# Editing a nanobody against an acyl carrier protein

The target is an acyl carrier protein from Salinisphaera, a member of a family that carries growing acyl chains between enzymes.

Target sequence: MNEQLRSVIADALDLEPAEVTPELTRGSDAVAWDSMGHLRLITAVEETFDIRLSMDEIEGITTAAELDGCVTTHTANK

Starting nanobody (VHH) sequence: EVQLQESGGGLVQAGGSLRLSCAASGRTSDIASMGWFRQAPGKEREFVAEITVSDGLTYYADSVKGRFTISRDNAKNTVYLQMNSLKPEDTAVYYCAAALIEHADELYWGQGTQVTVSS

This is the structural model for those sequences.
């Protein structure tokens, strides 16, 4: 998993970096990745990587691994 | 169960300031955090700022850090967004949002208030 992304997730969700595993899942693992936290995280990712996610991607991302995949795809296209 | 009412939007010149307010009513004891989002024409709604109820932690989008300040009046269940050094790119409809302690998969939204920053 991209280490910069790990740091962004940790900061946005108020987690320690070691708590950010690829299996970290929205809604089921931690209260911090609730609906407010998700939208906060998406904005932080878009700003950090200078990308824009589609609504389908925003709604569909449920794990840190999936978010990492989206970031990889969007940054490869720049 | 929770209603949010924004106020304080308007037209302002670049470099100016505005203060937005959001008053919560209803079952306000269930609120875990309150925040502000904005939506510019043709764009998706994006996070601006958030404050937690229990410990007063604040979060800001990078685009507004150092210029915007979120605060909360505990006695009135009201959050404020002080917006300084406004830029034309801050032009958007600003929405207040609240997350509840027990239903963290949902957000409650206000109706929005327009902020327009002229160059």
């Amino acid at each position: 998993m991209n280490e910069q992304l790990r740091s962004v997730i940790a900061d946005a969700l108020d987690l320690e970096p070691a708590e950010v595993t690829p299996e970290l899942t929205r809604g089921s693992d931690a209260v911090a990745w609730d609906s407010m936290g998700h939208l906060r995280l998406i904005t932080a990712v878009e700003e950090t990587f200078d990308i824009r996610l589609s609504m389908d991607e925003i709604e569909g991302i449920t794990t840190a691994a999936e978010l990492d995949g989206c970031v990889t795809t969007h940054t490869a296209n720049k | 169960e929770v209603q949010l009412q924004e106020s304080g939007g308007g037209l302002v010149q670049a470099g100016g300031s505005l203060r937005l307010s959001c008053a919560a009513s209803g079952r306000t004891s269930d609120i875990a955090s309150m925040g502000w989002f904005r939506q510019a024409p043709g764009k998706e709604r994006e996070f601006v700022a958030e404050i937690t109820v229990s410990d007063g932690l604040t979060y800001y989008a990078d685009s507004v850090k150092g210029r915007f300040t979120i605060s909360r009046d505990n006695a009135k269940n009201t959050v404020y967004l002080q917006m300084n050094s406004l830029k034309p790119e801050d032009t958007a409809v600003y929405y207040c949002a609240a997350a509840l302690i027990e239903h963290a998969d949902e957000l409650y939204w206000g109706q929005g208030t327009q902020v327009t920053v002229s160059s």

The site centers on the target's helical residues Ser35, Met36, Leu39, Arg40 and Thr43, with Asp14 and Asp34 in nearby loops. Numbering runs sequentially along each chain, not by an antibody scheme. All structures and binding effects here are computed, and only experiments could confirm them.

Each mutant is built on the current lead, the best design so far, and its edits are kept only if it becomes the new lead.

## A32K and E102D

The A32K/E102D mutant is predicted to gain affinity and becomes the current lead. In CDR1, Ala32 has no lasting contact, whereas Lys32 forms a salt bridge with target Asp34. CDR3 position 102 makes no stable contact with either side chain. The new charge pair is the likelier cause, though neither edit is tested alone.

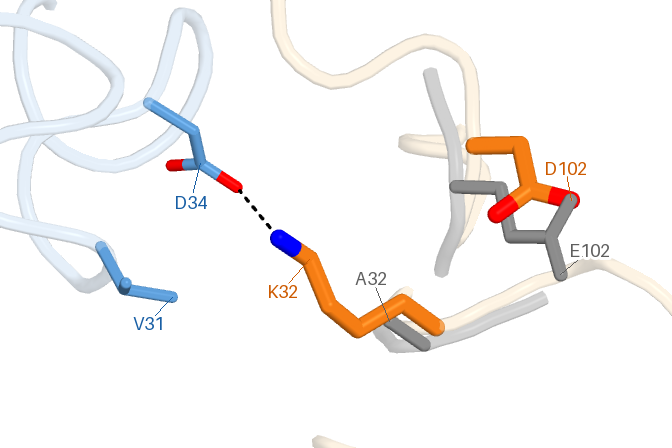
A32K and E102D with target Val31 and Asp34, showing old side chains in gray, new ones in orange and target residues in blue. The close-ups each come from a single predicted structure, whose polar contacts are dashed; the text follows the consensus of the predictions, so the two can differ.

## K32R, E50Q, A97W and A104N

In silico, this mutant's affinity falls far below the current lead's, and no reliable binding pose emerges. In the lead, Glu50 of CDR2 lies against target Met36 and pairs with Arg40, a salt bridge that neutral glutamine cannot make. Tryptophan also adds bulk where CDR3's Ala97 grazes Met36. Any of the edits could contribute.

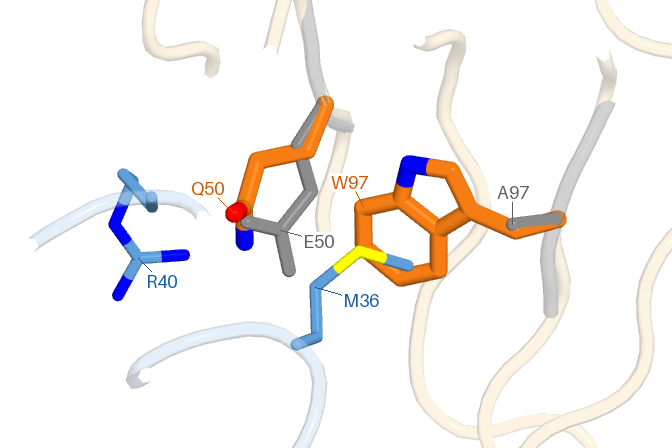
E50Q and A97W with target Met36 and Arg40, overlaid on the lead's pose.

## E50Q, L57F, A97I and A104D

For this mutant, binding probably deteriorates sharply, and its placement is uncertain. Position 50 again loses its charge and position 97 grows. Phenylalanine replaces a CDR2 leucine that brushes target Asp14, while Asp104 in CDR3 may bring an unwelcome negative charge near target Asp34.

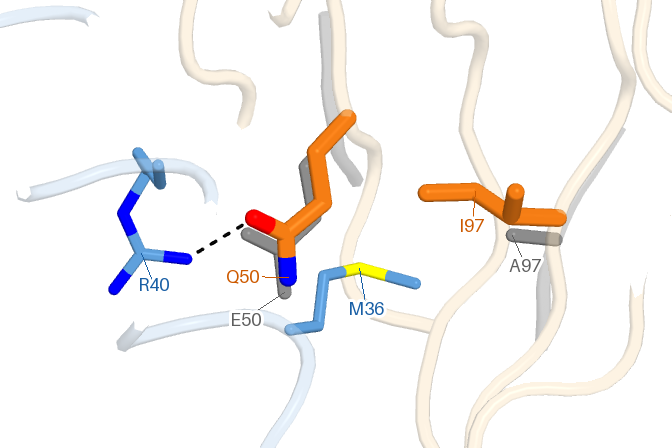
E50Q and A97I with target Met36 and Arg40.

## A97Q

The interface after A97Q is plausibly far less stable, with no dependable pose. This edit stands alone, so position 97 matters despite alanine's faint contact with target Met36. There may be too little room for a longer side chain.

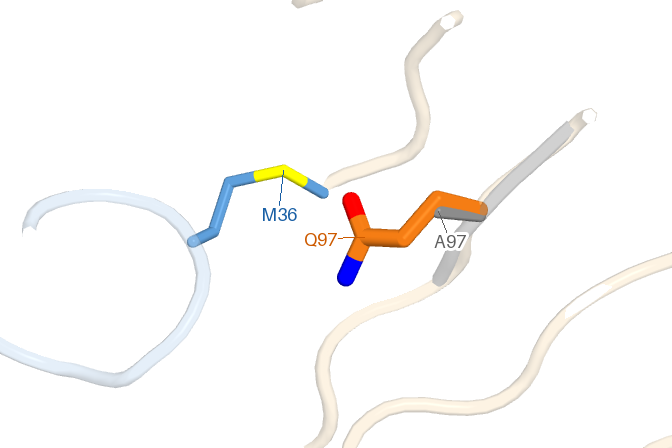
A97Q with target Met36, overlaid on the lead's pose.

## A104L and E106K

The A104L/E106K mutant is expected to lose affinity. Leu104 keeps alanine's backbone hydrogen bonds to target Ser35 and adds contact with Asp34. Its CDR3 neighbor Lys106 bonds to Ser35 through its backbone, where glutamate only skims that residue. These added contacts do not explain the loss.

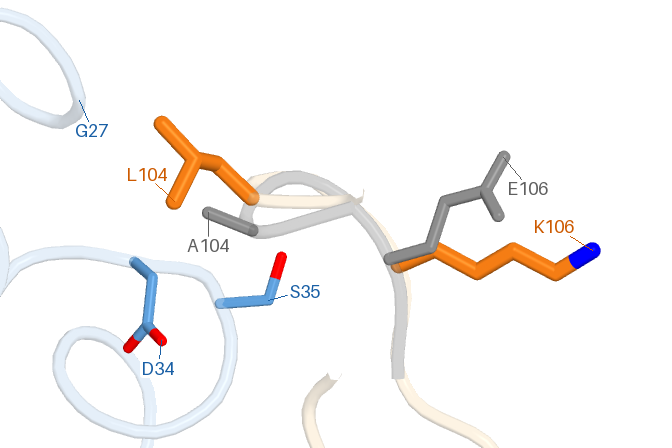
A104L and E106K with target Gly27, Asp34 and Ser35.

## S33G, E50F, L57Y and Y59D

Computed affinity declines steeply for this mutant, which finds no convincing pose. Both CDR2 contacts with target Arg40 are altered: Phe50 cannot form the salt bridge, and Asp59 lacks the ring that Tyr59 rests against the arginine. The other edits change light contacts with Met36 and Asp14, so the cause remains unassigned.

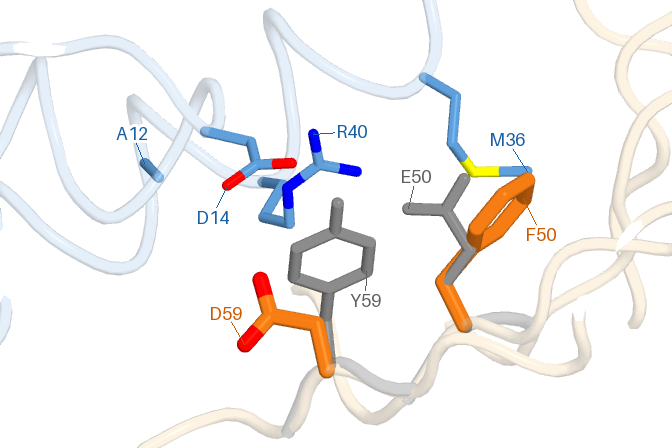
E50F and Y59D with target Ala12, Asp14, Met36 and Arg40, overlaid on the lead's pose.

## L107Y

With L107Y, binding probably weakens greatly, and the complex cannot be modelled reliably. In the lead, CDR3's Leu107 nestles against target Ser35 and Met36. A larger, flat ring may fit poorly where the branched aliphatic side chain sits.

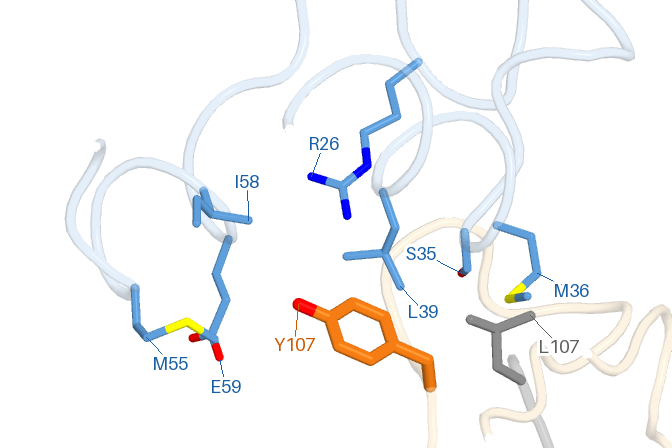
L107Y with target Arg26, Ser35, Met36, Leu39, Met55, Ile58 and Glu59.

## K32Q and S33G

The interface after K32Q and S33G is plausibly much less stable, and its geometry is unresolved. Glutamine gives up the salt bridge to target Asp34, while glycine removes a side chain near Met36 and may loosen CDR1. The starting design binds in the model without that bridge, so charge may be only part of the explanation.

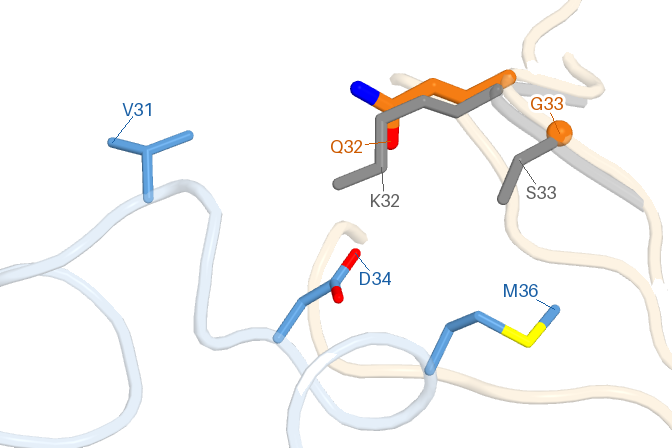
K32Q and S33G with target Val31, Asp34 and Met36, overlaid on the lead's pose.

## G35S, L57W, Y59F and A104I

This mutant is predicted to lose affinity, although it touches more of the target. The binder's new Ser35, in CDR1, meets target Met36. Trp57 covers Asp14 and Arg40, Phe59 extends from Arg40 to Asp11, Ala12 and Ala44, and Ile104 reaches Gly27 and Asp34. Covering acidic groups with nonpolar side chains may cost more in lost hydration than it returns.

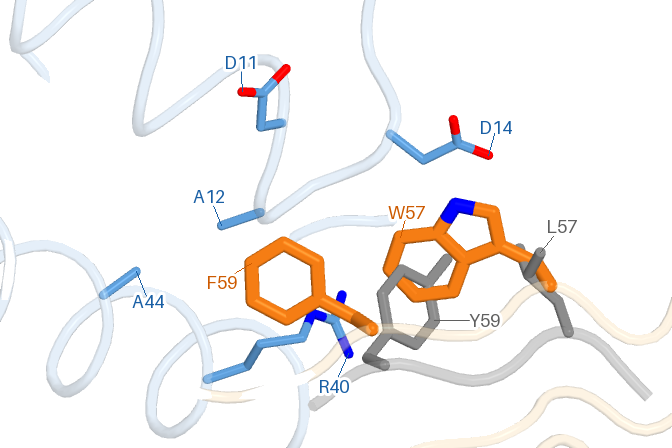
Y59F and L57W with target Asp11, Ala12, Asp14, Arg40 and Ala44.

## L57G and A97G

In silico, the L57G/A97G mutant's affinity drops below the current lead's. Gly57 loses touch with target Asp14, while Gly97 still grazes Met36. New contacts from binder Ala104 to Asp34 and Leu107 to Leu39 do not compensate. The glycines may make the binder too flexible.

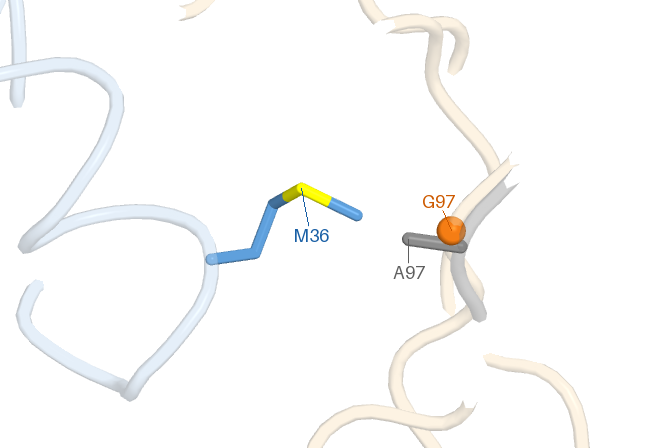
A97G with target Met36.

## K32R, Y59L, A97S and A98R

For this mutant, binding probably deteriorates severely. Arg32 keeps the bridge to target Asp34, Leu59 still meets Arg40, Ser97 brushes Met36 and Leu39, and the backbone of CDR3's Arg98 bonds to Ser35. However, the pose shifts. Framework Phe47 loses Thr43 and Asp62 loses its hydrogen bond to Glu47, which may outweigh new contacts from framework Phe37 and Glu44.

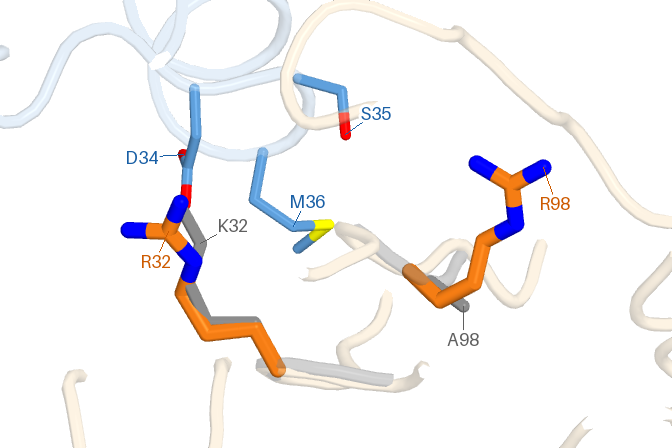
K32R and A98R with target Asp34, Ser35 and Met36, the lead overlaid on the new pose.

## A97W

The interface after A97W is plausibly far weaker, and no trustworthy pose remains. Tryptophan alone thus reproduces the loss seen when it came with other edits. Since polar glutamine fares similarly, crowding near target Met36 is a reasonable inference.

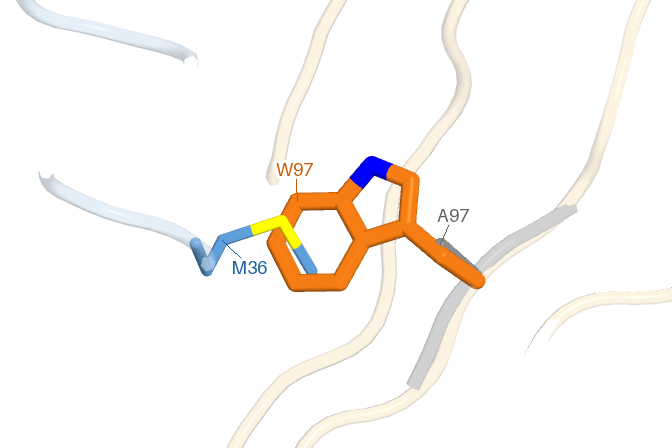
A97W with target Met36, overlaid on the lead's pose.

## E50V, Y59T, A97N and E106S

This mutant is expected to lose much of its affinity and has no well-defined pose. It removes the charge and the ring that face target Arg40, enlarges position 97 and alters a light contact with Ser35. Every replacement of Glu50 accompanies a large predicted loss, but always alongside other suspect edits.

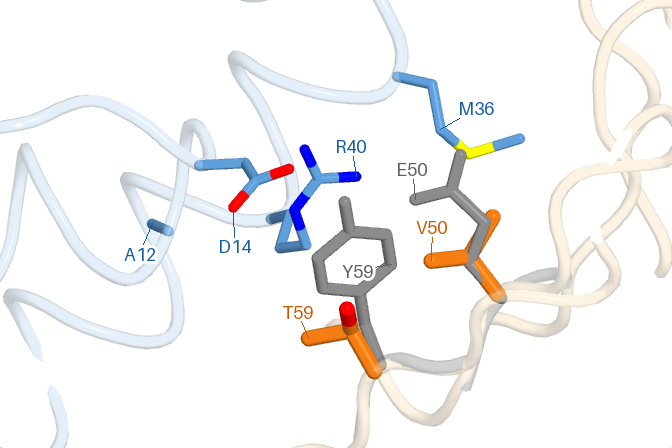
E50V and Y59T with target Ala12, Asp14, Met36 and Arg40, overlaid on the lead's pose.

## L107H

In silico, L107H lowers affinity drastically and leaves the docking uncertain. Histidine is smaller than tyrosine but also flat and partly polar. Leucine's shape and nonpolar surface seem to suit target Ser35 and Met36 better than either ring.

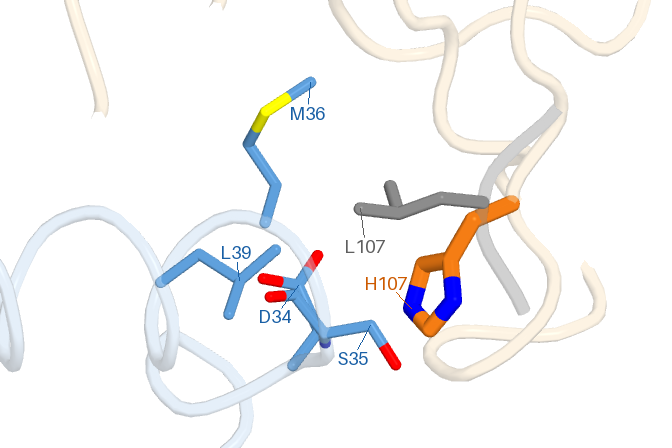
L107H with target Asp34, Ser35, Met36 and Leu39, overlaid on the lead's pose.

## A104L

With A104L alone, binding probably weakens. The backbone bonds to target Ser35 survive and leucine again reaches Asp34, but framework Ser63 loses its hydrogen bond to target Glu47. A greasy side chain may be a poor neighbor for aspartate, or may nudge the whole binder.

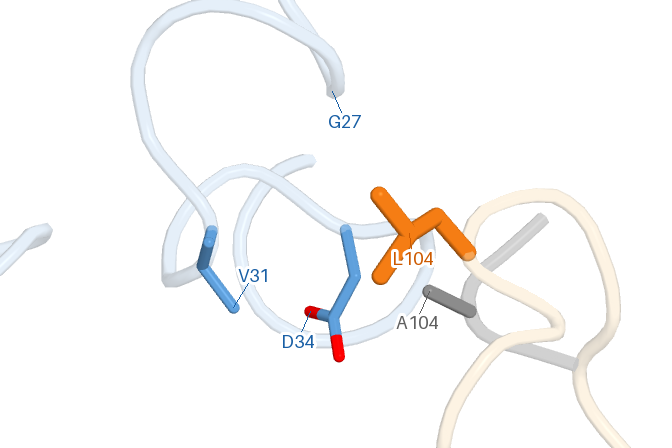
A104L with target Gly27, Val31 and Asp34.

## A97S and L107F

The interface after A97S and L107F is plausibly much less stable, with no credible pose. Phenylalanine is another ring in place of the leucine beside target Ser35 and Met36, this time without a polar group. That would fit a shape mismatch, although Ser97 may share responsibility.

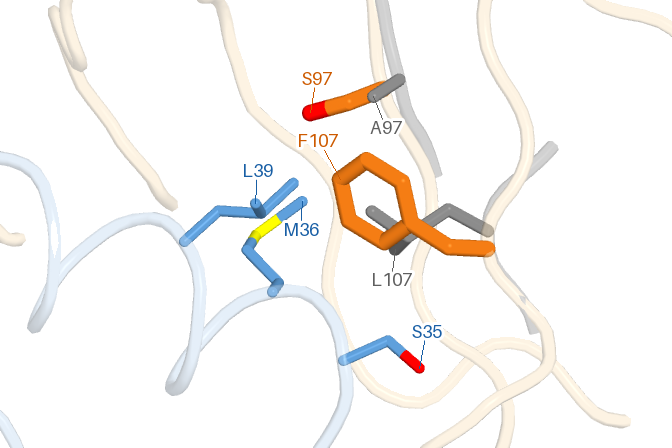
L107F and A97S with target Ser35, Met36 and Leu39.

## A99M

The A99M mutant is predicted to gain affinity and becomes the current lead. In CDR3, Ala99 contacts only target Met36, whereas Met99 spans Asp34, Ser35 and Met36. The flexible side chain probably fills spare room. Binder Tyr59 gains a hydrogen bond to Asp14 and Glu44 contacts Met55, while Asp105 loses its backbone bond to Ser35.

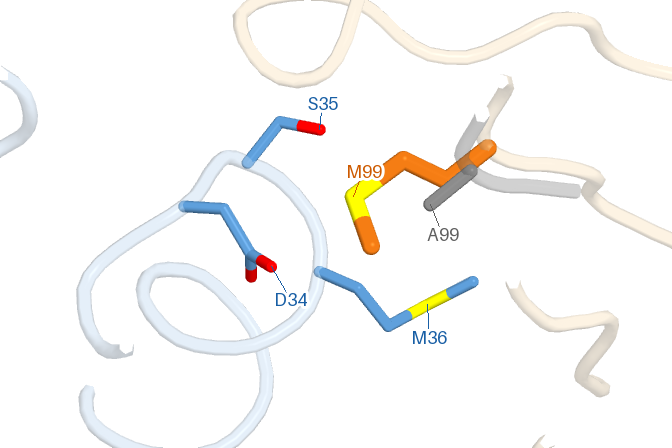
A99M with target Asp34, Ser35 and Met36.

## M34T, L57K, M99L and H103P

In silico, this mutant's affinity improves, making it the current lead. Leu57 has no lasting contact in the previous lead, but Lys57 forms a salt bridge with target Asp14. Leu99 retains contact with Asp34 and Met36. CDR1's Thr34 skims Met36 as methionine did, and CDR3 position 103 still makes no stable contact.

Hydrogen bonding to target Ser35 passes from binder residues 104 and 106 to Asp105, perhaps because proline reshapes the loop. The new salt bridge is an attractive explanation for the gain, but no edit is isolated.

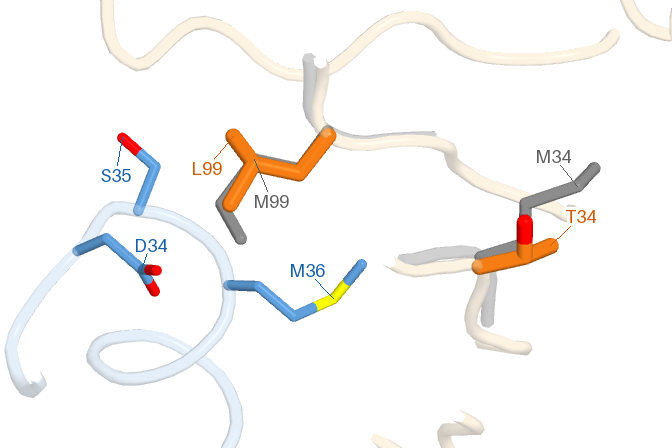
M99L and M34T with target Asp34, Ser35 and Met36.

## The final design

The best design overall carries A32K, M34T, L57K, A99L, E102D and H103P. Its interface is modelled with confidence, and its predicted binding is far better than the starting nanobody's.

Final sequence: EVQLQESGGGLVQAGGSLRLSCAASGRTSDIKSTGWFRQAPGKEREFVAEITVSDGKTYYADSVKGRFTISRDNAKNTVYLQMNSLKPEDTAVYYCAALLIDPADELYWGQGTQVTVSS

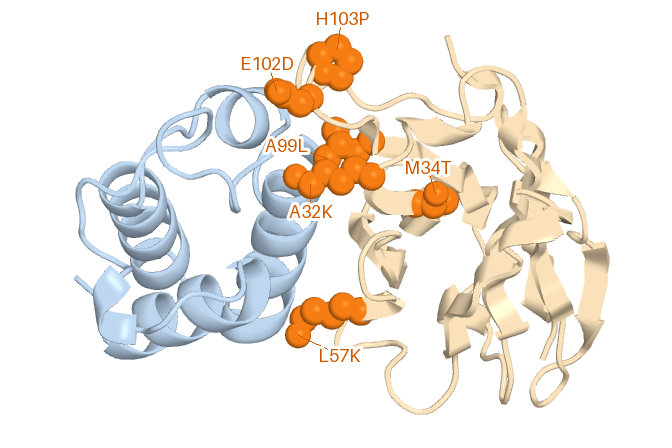
The final complex, with the target in pale blue, the binder in pale orange and side chains that differ from the start as orange spheres.

## What this target wants from a binder

The predictions favor a closely fitted nonpolar center. Binder Phe37, Leu99 and Leu107 surround target Met36, while Phe37 and Trp109 meet Leu39, and Phe47 lies against Arg40 and Thr43. Position 99 has room for methionine or leucine, whereas 97 does best as alanine and 107 as leucine.

Around that center, they favor complementary charges: Lys32 for target Asp34, Lys57 for Asp14, and Glu50 for Arg40, with Tyr59 alongside. These preferences rest on combined edits, so they are less certain individually. Hydrogen bonds from CDR3 to target Ser35 and from framework Asp62 and Ser63 to Glu47 complete the interface.

The predictions argue against enlarging position 97, placing rings at 107, adding nonpolar bulk at 104 and, more tentatively, removing the charge at 50. Extra contact alone is a poor guide, since several mutants touch more of the target yet are predicted to bind less well.